User: The target is the bacterial sulfur reduction protein DsrE: MQVLFIISTDDGETIYNAMRMANIGIKKGDEVGVFMLGKGVLFEKSGSKEFDVMEQINQFTEKGDFYV
The starting minibinder is: SPPLEFLPDSLPEFKKLPADVQKSVRNAIKDAEKIASALENGEPPVFEVPDDQKYPFVILVAVDKDGVKVIITVTDENGKEIVITVSPN

Co-folded model of the target and the binder:
Amino acid sequence: MQVLFIISTDDGETIYNAMRMANIGIKKGDEVGVFMLGKGVLFEKSGSKEFDVMEQINQFTEKGDFYV
Amino acid sequence: SPPLEFLPDSLPEFKKLPADVQKSVRNAIKDAEKIASALENGEPPVFEVPDDQKYPFVILVAVDKDGVKVIITVTDENGKEIVITVSPN
């Protein structure tokens, strides 16, 4: 299955949850891409201790396609 | 292939949203149509965030041999997630 996420928000919880879904797709063997656009380019500052966005993104980039 | 056109699965619930949220969702639907068409044709997706987009979104497009699934999430001014599912017309 091919899956594409387009993320244009800087909301940390939203980005975190989207990236968790993307990582589940990778674990299932799906072909997954993520594009950060608009406010989504702020993702490096969007996370928190509760919503660790960068942890999820770093895990994703091991096998997934991440574009800014 | 014919152009894909998506509609919200529940037009009555969509119509209850504020007009500016509805516009943001319609813009996201247009991007989802382009993305789904490109993926079906084996082409790179082309999409954009319009200059007048008030509310940011997340678009999920999943394509396989069985069809296309699209989920759009818009975050409103209060930080509330509004999830809209769409289907081909």
């Amino acid at each position: 299955m091919q899956v594409l996420f387009i993320i244009s928000t800087d909301d940390g919880e939203t980005i975190y949850n989207a990236m968790r879904m993307a990582n589940i797709g990778i674990k299932k063997g799906d072909e997954v891409g993520v594009f950060m656009l608009g406010k989504g380019v702020l993702f490096e500052k969007s996370g928190s201790k509760e919503f660790d966005v960068m942890e999820q993104i770093n895990q994703f980039t091991e096998k997934g396609d991440f574009y800014v | 292939s014919p152009p894909l056109e998506f509609l919200p699965d529940s037009l009555p619930e969509f119509k209850k949203l504020p007009a500016d949220v509805q516009k943001s969702v319609r813009n996201a639907i247009k991007d989802a149509e382009k993305i789904a068409s490109a993926l079906e044709n084996g082409e790179p997706p082309v999409f954009e965030v319009p200059d007048d987009q008030k509310y940011p979104f997340v678009i999920l497009v999943a394509v396989d041999k069985d069809g296309v699934k699209v989920i759009i999430t818009v975050t409103d001014e209060n930080g509330k997630e509004i999830v809209i599912t769409v289907s081909p017309n």
Where do they meet?

Advisor: The binder's second strand pairs with the target's Q2 to S8 stretch through backbone hydrogen bonds from F57, I59, V61 and V63. Its second helix and the following loop cover a hydrophobic patch formed by target L4, I6, F35 and L37. All structures and binding changes described here are computed predictions, unconfirmed by measurement.

User: In the binder, D31 has no steady target contact, while F47 rests on target I6, F35 and L37. What consequence does D31I/F47L have for binding?

Advisor: Predicted binding becomes much stronger, making this variant the current lead. L47 keeps target F35 and L37, and I31 has no steady contact. Binder P45 loses target L4, while binder E81 loses both a hydrogen bond to target T14 and an unfavorable approach to target D11. Leucine may fit the patch better, but this pair alone cannot apportion the credit.

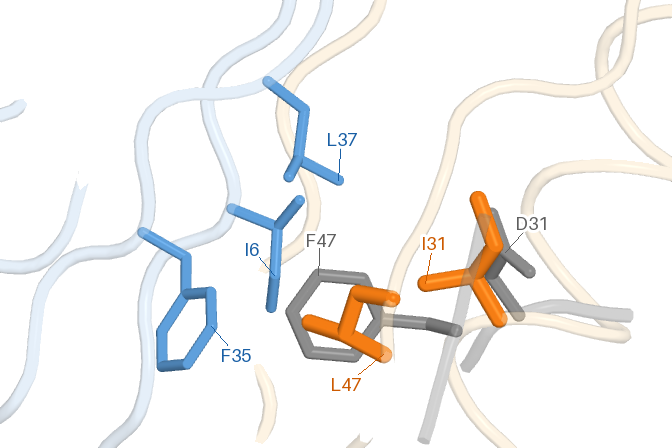
D31I/F47L near target I6, F35 and L37, with old side chains gray, new ones orange and target residues blue. Throughout, dashed lines are the polar contacts of just the one model drawn; a bond that most other predictions lack is treated as absent in the text.

User: Binder P45 now touches target F35, and V63 pairs with the backbone of target Q2. Does P45V/V63E make it bind better?

Advisor: No, it is predicted to bind worse. V45 has no steady contact, though E63 keeps the backbone bond and binder V49 gains target G38. Losing proline's packing and rigidity may be the cost, but the new charge could also contribute.

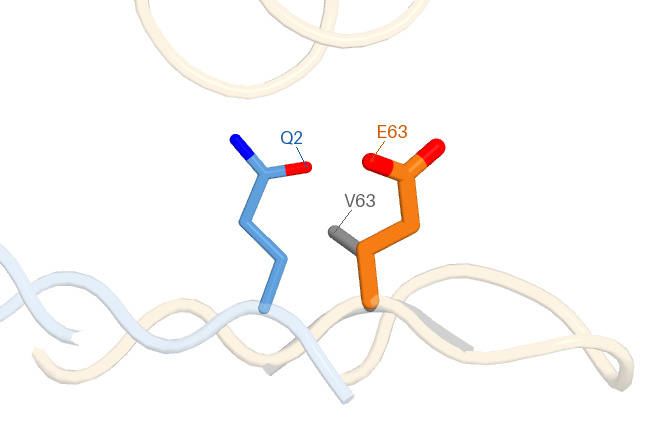
V63E beside target Q2.

User: Binder V49, in the loop, lies against target L37. What happens to affinity with V49L?

Advisor: Predicted affinity rises, and this becomes the current lead. L49 only grazes target S8, L37 and G38, so the contacts do not explain the gain.

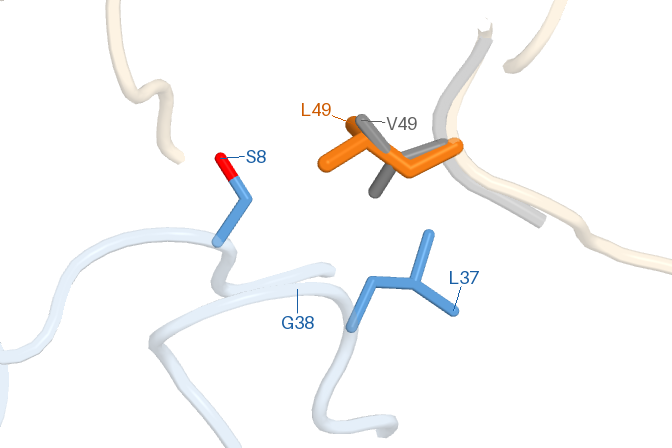
V49L with target S8, L37 and G38.

User: Binder L47 sits on target F35 and L37. Tighter or looser after restoring phenylalanine with L47F?

Advisor: Looser, by prediction. F47 adds target I6, and binder F57 and L60 pick up target I6 and V3, respectively. More contact need not mean a better fit: the rigid ring may sit less comfortably here than leucine. This suggests that F47L contributes to the earlier paired gain.

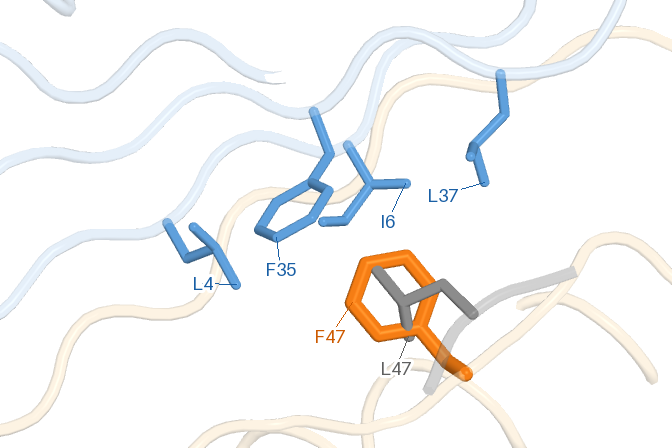
L47F with target L4, I6, F35 and L37.

User: On the binder's pairing strand, F57 packs against and hydrogen-bonds to target S8, and I59 does likewise with target I6. What does F57T/I59R do to binding?

Advisor: Predicted binding becomes far weaker. The variant has no reliably modelled placement, so its contacts are unknown. Arginine probably brings charge into a hydrophobic area while threonine removes aromatic packing, and either could disrupt the pairing.

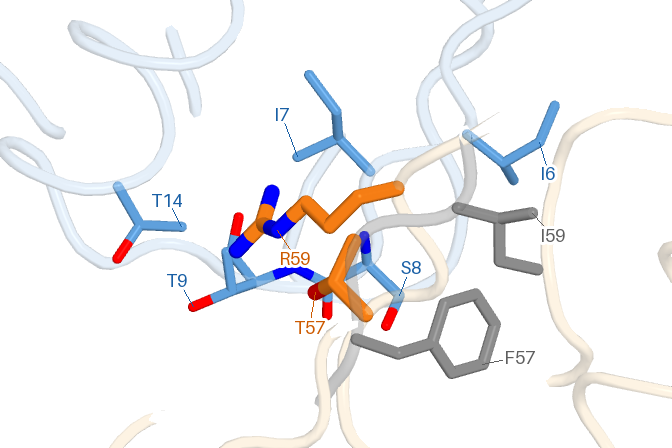
F57T/I59R laid onto the earlier design's pose, with target I6, I7, S8, T9 and T14.

User: Does F57W alone, at that same contact with target S8, improve binding?

Advisor: No, it is expected to bind far worse. W57 keeps the bonds and packing with target S8 and adds target I6, while binder L49 reaches target G38 and L60 reaches target V3. These contacts do not account for the drop, though the larger ring may strain the fit.

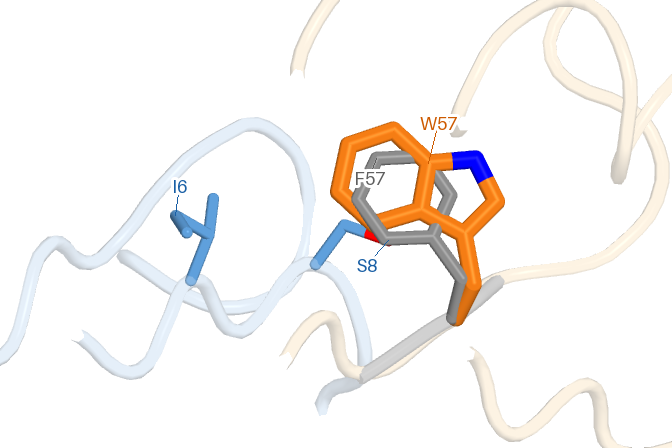
F57W beside target I6 and S8.

User: Binder L60 rests on target F5, and A62 brushes target M1, Q2 and V3. What happens to affinity with L60I/A62T?

Advisor: Computed affinity holds about steady, so the current lead stays. I60 still meets target F5, and T62 settles against target M1. Both positions seem to accept beta-branched side chains, which generally suit strands.

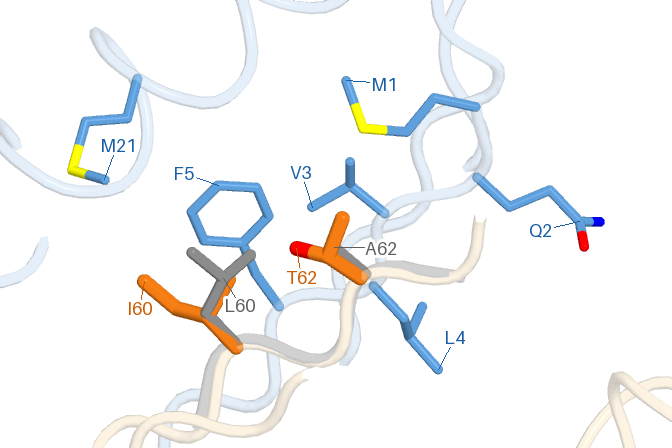
L60I/A62T with target M1 through F5 and M21.

User: Binder L39, on the second helix, makes only glancing contact with target Q2. Tighter or looser after L39M?

Advisor: Neither, really, in the prediction. M39 lies against target Q2, V3 and L4, but the cost of ordering a flexible methionine may cancel the extra packing.

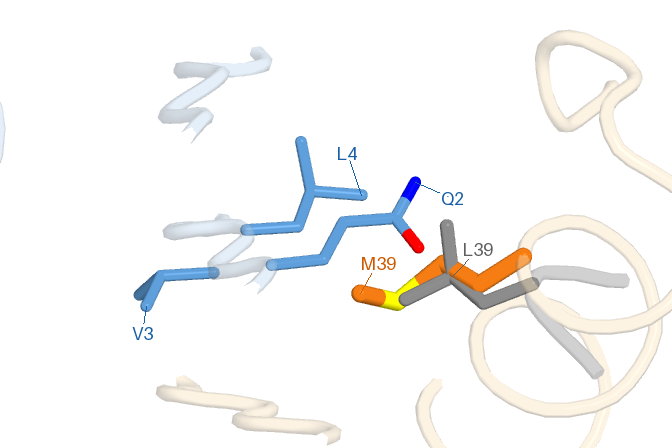
L39M with target Q2, V3 and L4.

User: Binder L47 covers target F35 and L37, and P56 touches target T9. What consequence does L47V/P56A have?

Advisor: Predicted binding becomes weaker. V47 keeps target L37 but loses target F35, while A56 still touches target T9. Binder I31, I35 and L39 gain target L37, F35 and Y67, respectively. Valine may be too short to span the patch, although removing proline could also loosen the loop.

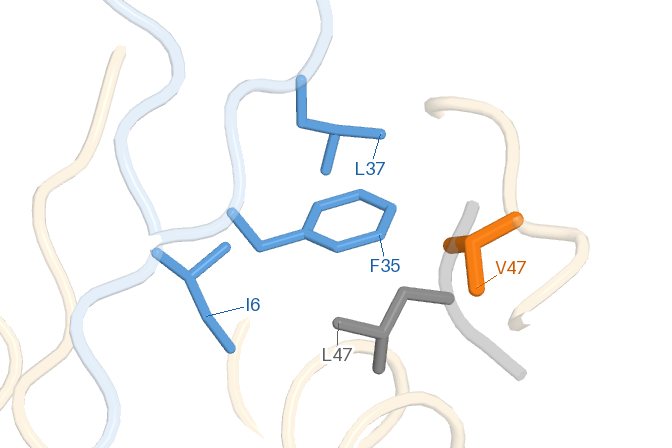
L47V with target I6, F35 and L37.

User: Binder L39 skims target Q2, and D64 leans on target M1. Does L39V/D64E make it bind better?

Advisor: No, modelled binding stays about the same. V39 contacts target Q2, and E64 keeps target M1. Both substitutions preserve side-chain character near the end of the site, which probably explains the tolerance.

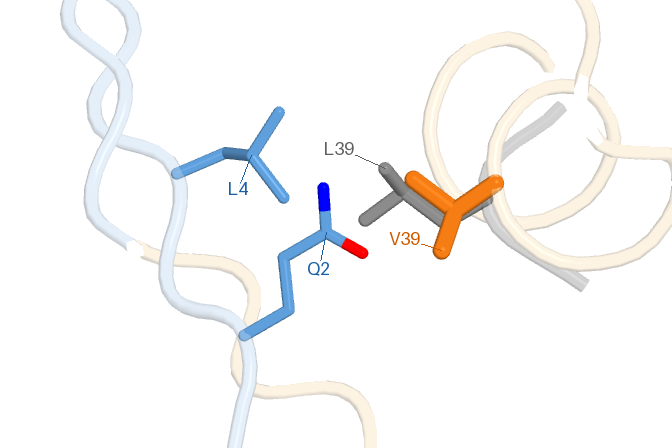
L39V with target Q2 and L4.

User: Binder V58, in the pairing strand, sits against target I7. What happens to affinity when V58N is introduced?

Advisor: Predicted affinity falls sharply. N58 trades that packing for a hydrogen bond to the backbone of target S8, and binder F57 stops packing against that serine. The new bond apparently cannot repay the lost hydrophobic contact and the cost of taking an amide out of water.

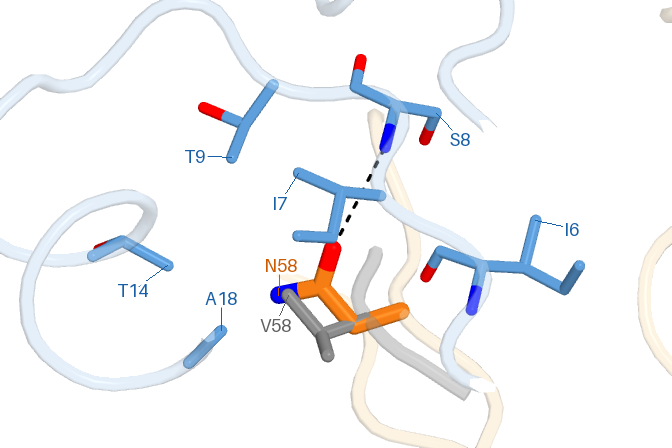
V58N with target I6 through T9, T14 and A18.

User: Binder I35, on the second helix, presses on target L4 and I6. Tighter or looser after I35A?

Advisor: Tighter, as modelled, and this variant becomes the current lead. A35 hardly reaches those residues, but binder I31 now packs against target I6 and L37, and binder L39 makes a backbone hydrogen bond to target Q2. A small, helix-friendly alanine may let the helix settle closer and engage its neighbors.

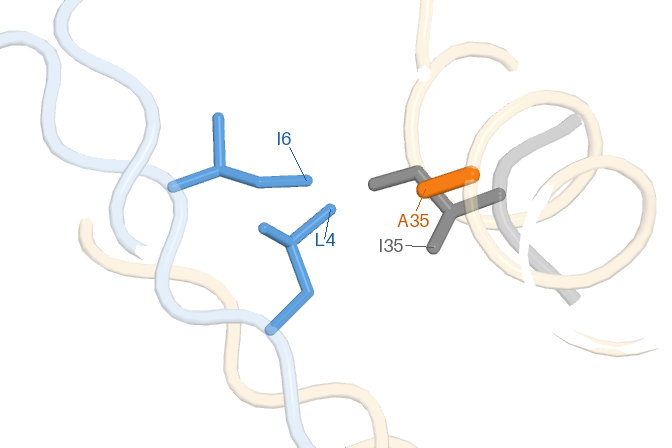
I35A with target L4 and I6.

User: Binder I59 pairs with and packs against target I6, while E81 just brushes target T14. How does I59W/E81S affect binding?

Advisor: Predicted binding becomes much weaker. W59 keeps both interactions, and S81 has no steady contact. Binder L60 gains target V3, but binder I31 loses target I6. Tryptophan may crowd the helix away from the patch, though its effect is not separated from that of E81S.

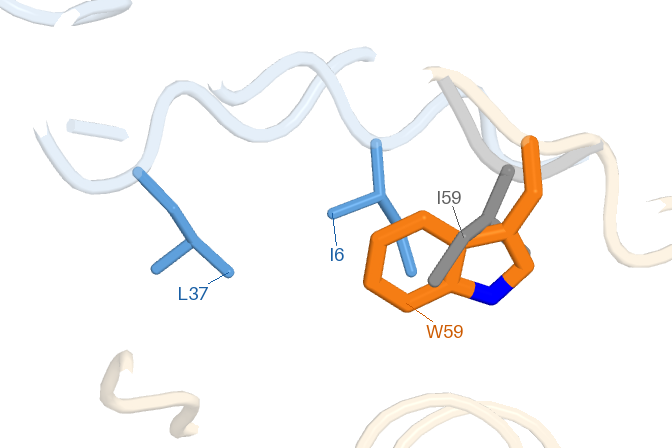
I59W with target I6 and L37.

User: Binder V63 meets target Q2 backbone to backbone. Does V63R improve binding?

Advisor: No, predicted binding stays about the same. R63 keeps the pairing and adds a hydrogen bond to target Q2, but binder L39 loses its bond to that residue and binder D64 leaves target M1. The gain and losses may offset each other.

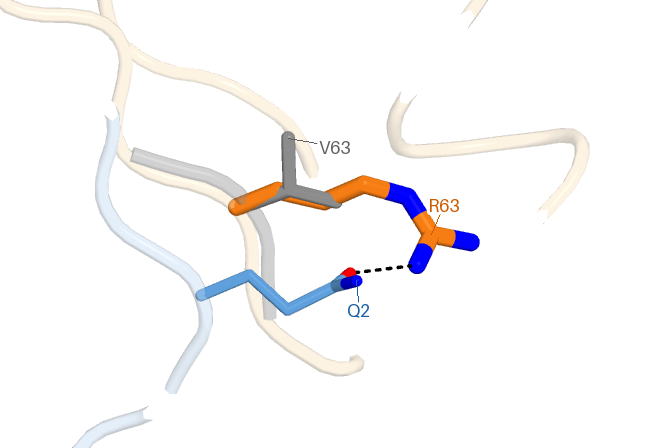
V63R beside target Q2.

User: What happens to affinity when L60V shortens the binder side chain resting on target F5?

Advisor: Computed affinity holds roughly steady. V60 still reaches target F5, as isoleucine does, so the exact aliphatic shape seems to matter little.

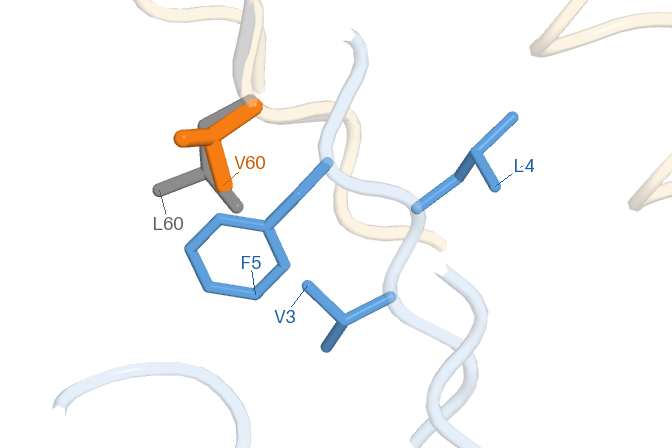
L60V with target V3, L4 and F5.

User: Binder V58 contacts target I7, and K69, on the third strand, has no lasting target contact. Tighter or looser after V58T/K69I?

Advisor: Neither, really, by prediction. T58 keeps target I7, I69 makes no steady contact, and binder L39 adds packing against target Q2. Unlike asparagine, threonine shares valine's branched shape and keeps a methyl group, which probably preserves the fit.

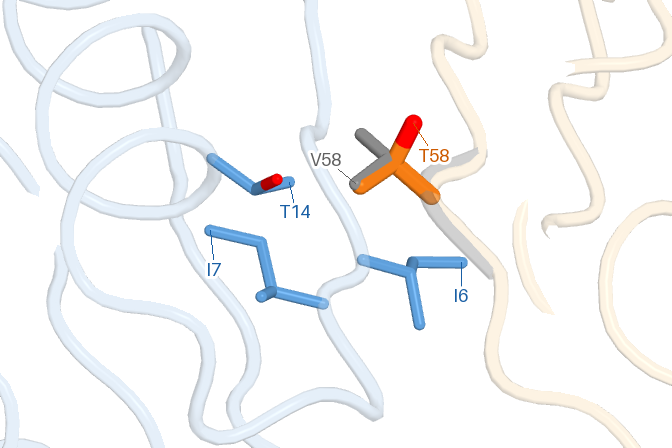
V58T with target I6, I7 and T14.

User: With binder V58 on target I7 and A62 grazing target M1, Q2 and V3, what consequence does V58I/A62E have?

Advisor: Essentially none; predicted binding is about unchanged. I58 keeps target I7 and adds target T14, while E62 only skims the same residues as alanine. Isoleucine retains the branched shape, and the glutamate can probably stay exposed to water.

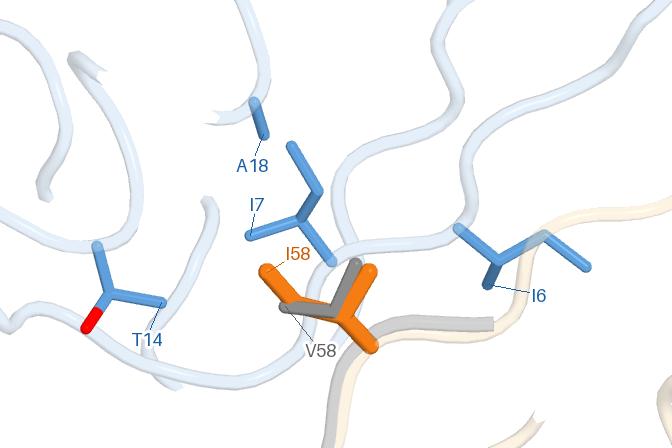
V58I with target I6, I7, T14 and A18.

User: Which design comes out best overall?

Advisor: The one carrying D31I/I35A/F47L/V49L, which has a confidently modelled interface and is predicted to bind far better than the start. Its sequence is: SPPLEFLPDSLPEFKKLPADVQKSVRNAIKIAEKAASALENGEPPVLELPDDQKYPFVILVAVDKDGVKVIITVTDENGKEIVITVSPN

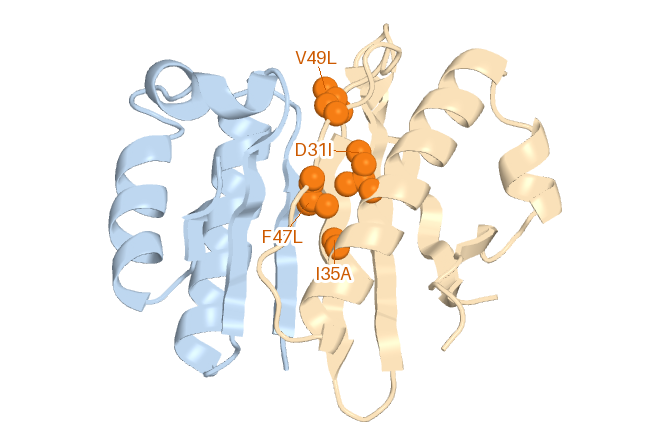
The whole final complex, with the target pale blue, the binder pale orange and side chains that differ from the start as orange spheres.

User: What does this target want from a binder?

Advisor: The predictions favor a strand whose positions 57, 59, 61 and 63 pair with the backbone of target S8, I6, L4 and Q2. Along it, they favor keeping F57 and I59, a beta-branched residue at 58 against target I7, and an aliphatic one at 60 against target F5. Binder positions 39, 62, 63 and 64 are more forgiving.

Over the hydrophobic patch, they favor leucine at binder 47 and 49, and a small residue at 35 alongside an I31 that reaches target I6 and L37. Binder P45, which ends up on target L4, F35 and Y67, and P56, on target T9, seem worth keeping, though neither is changed alone.

They argue against tryptophan at binder 57, asparagine at 58 and phenylalanine at 47. Less certainly, because the evidence comes from paired substitutions, they also disfavor bulk or charge at 59 and valine at 47. Across this site, predicted binding seems to depend more on side chains of fitting size and shape than on added contacts.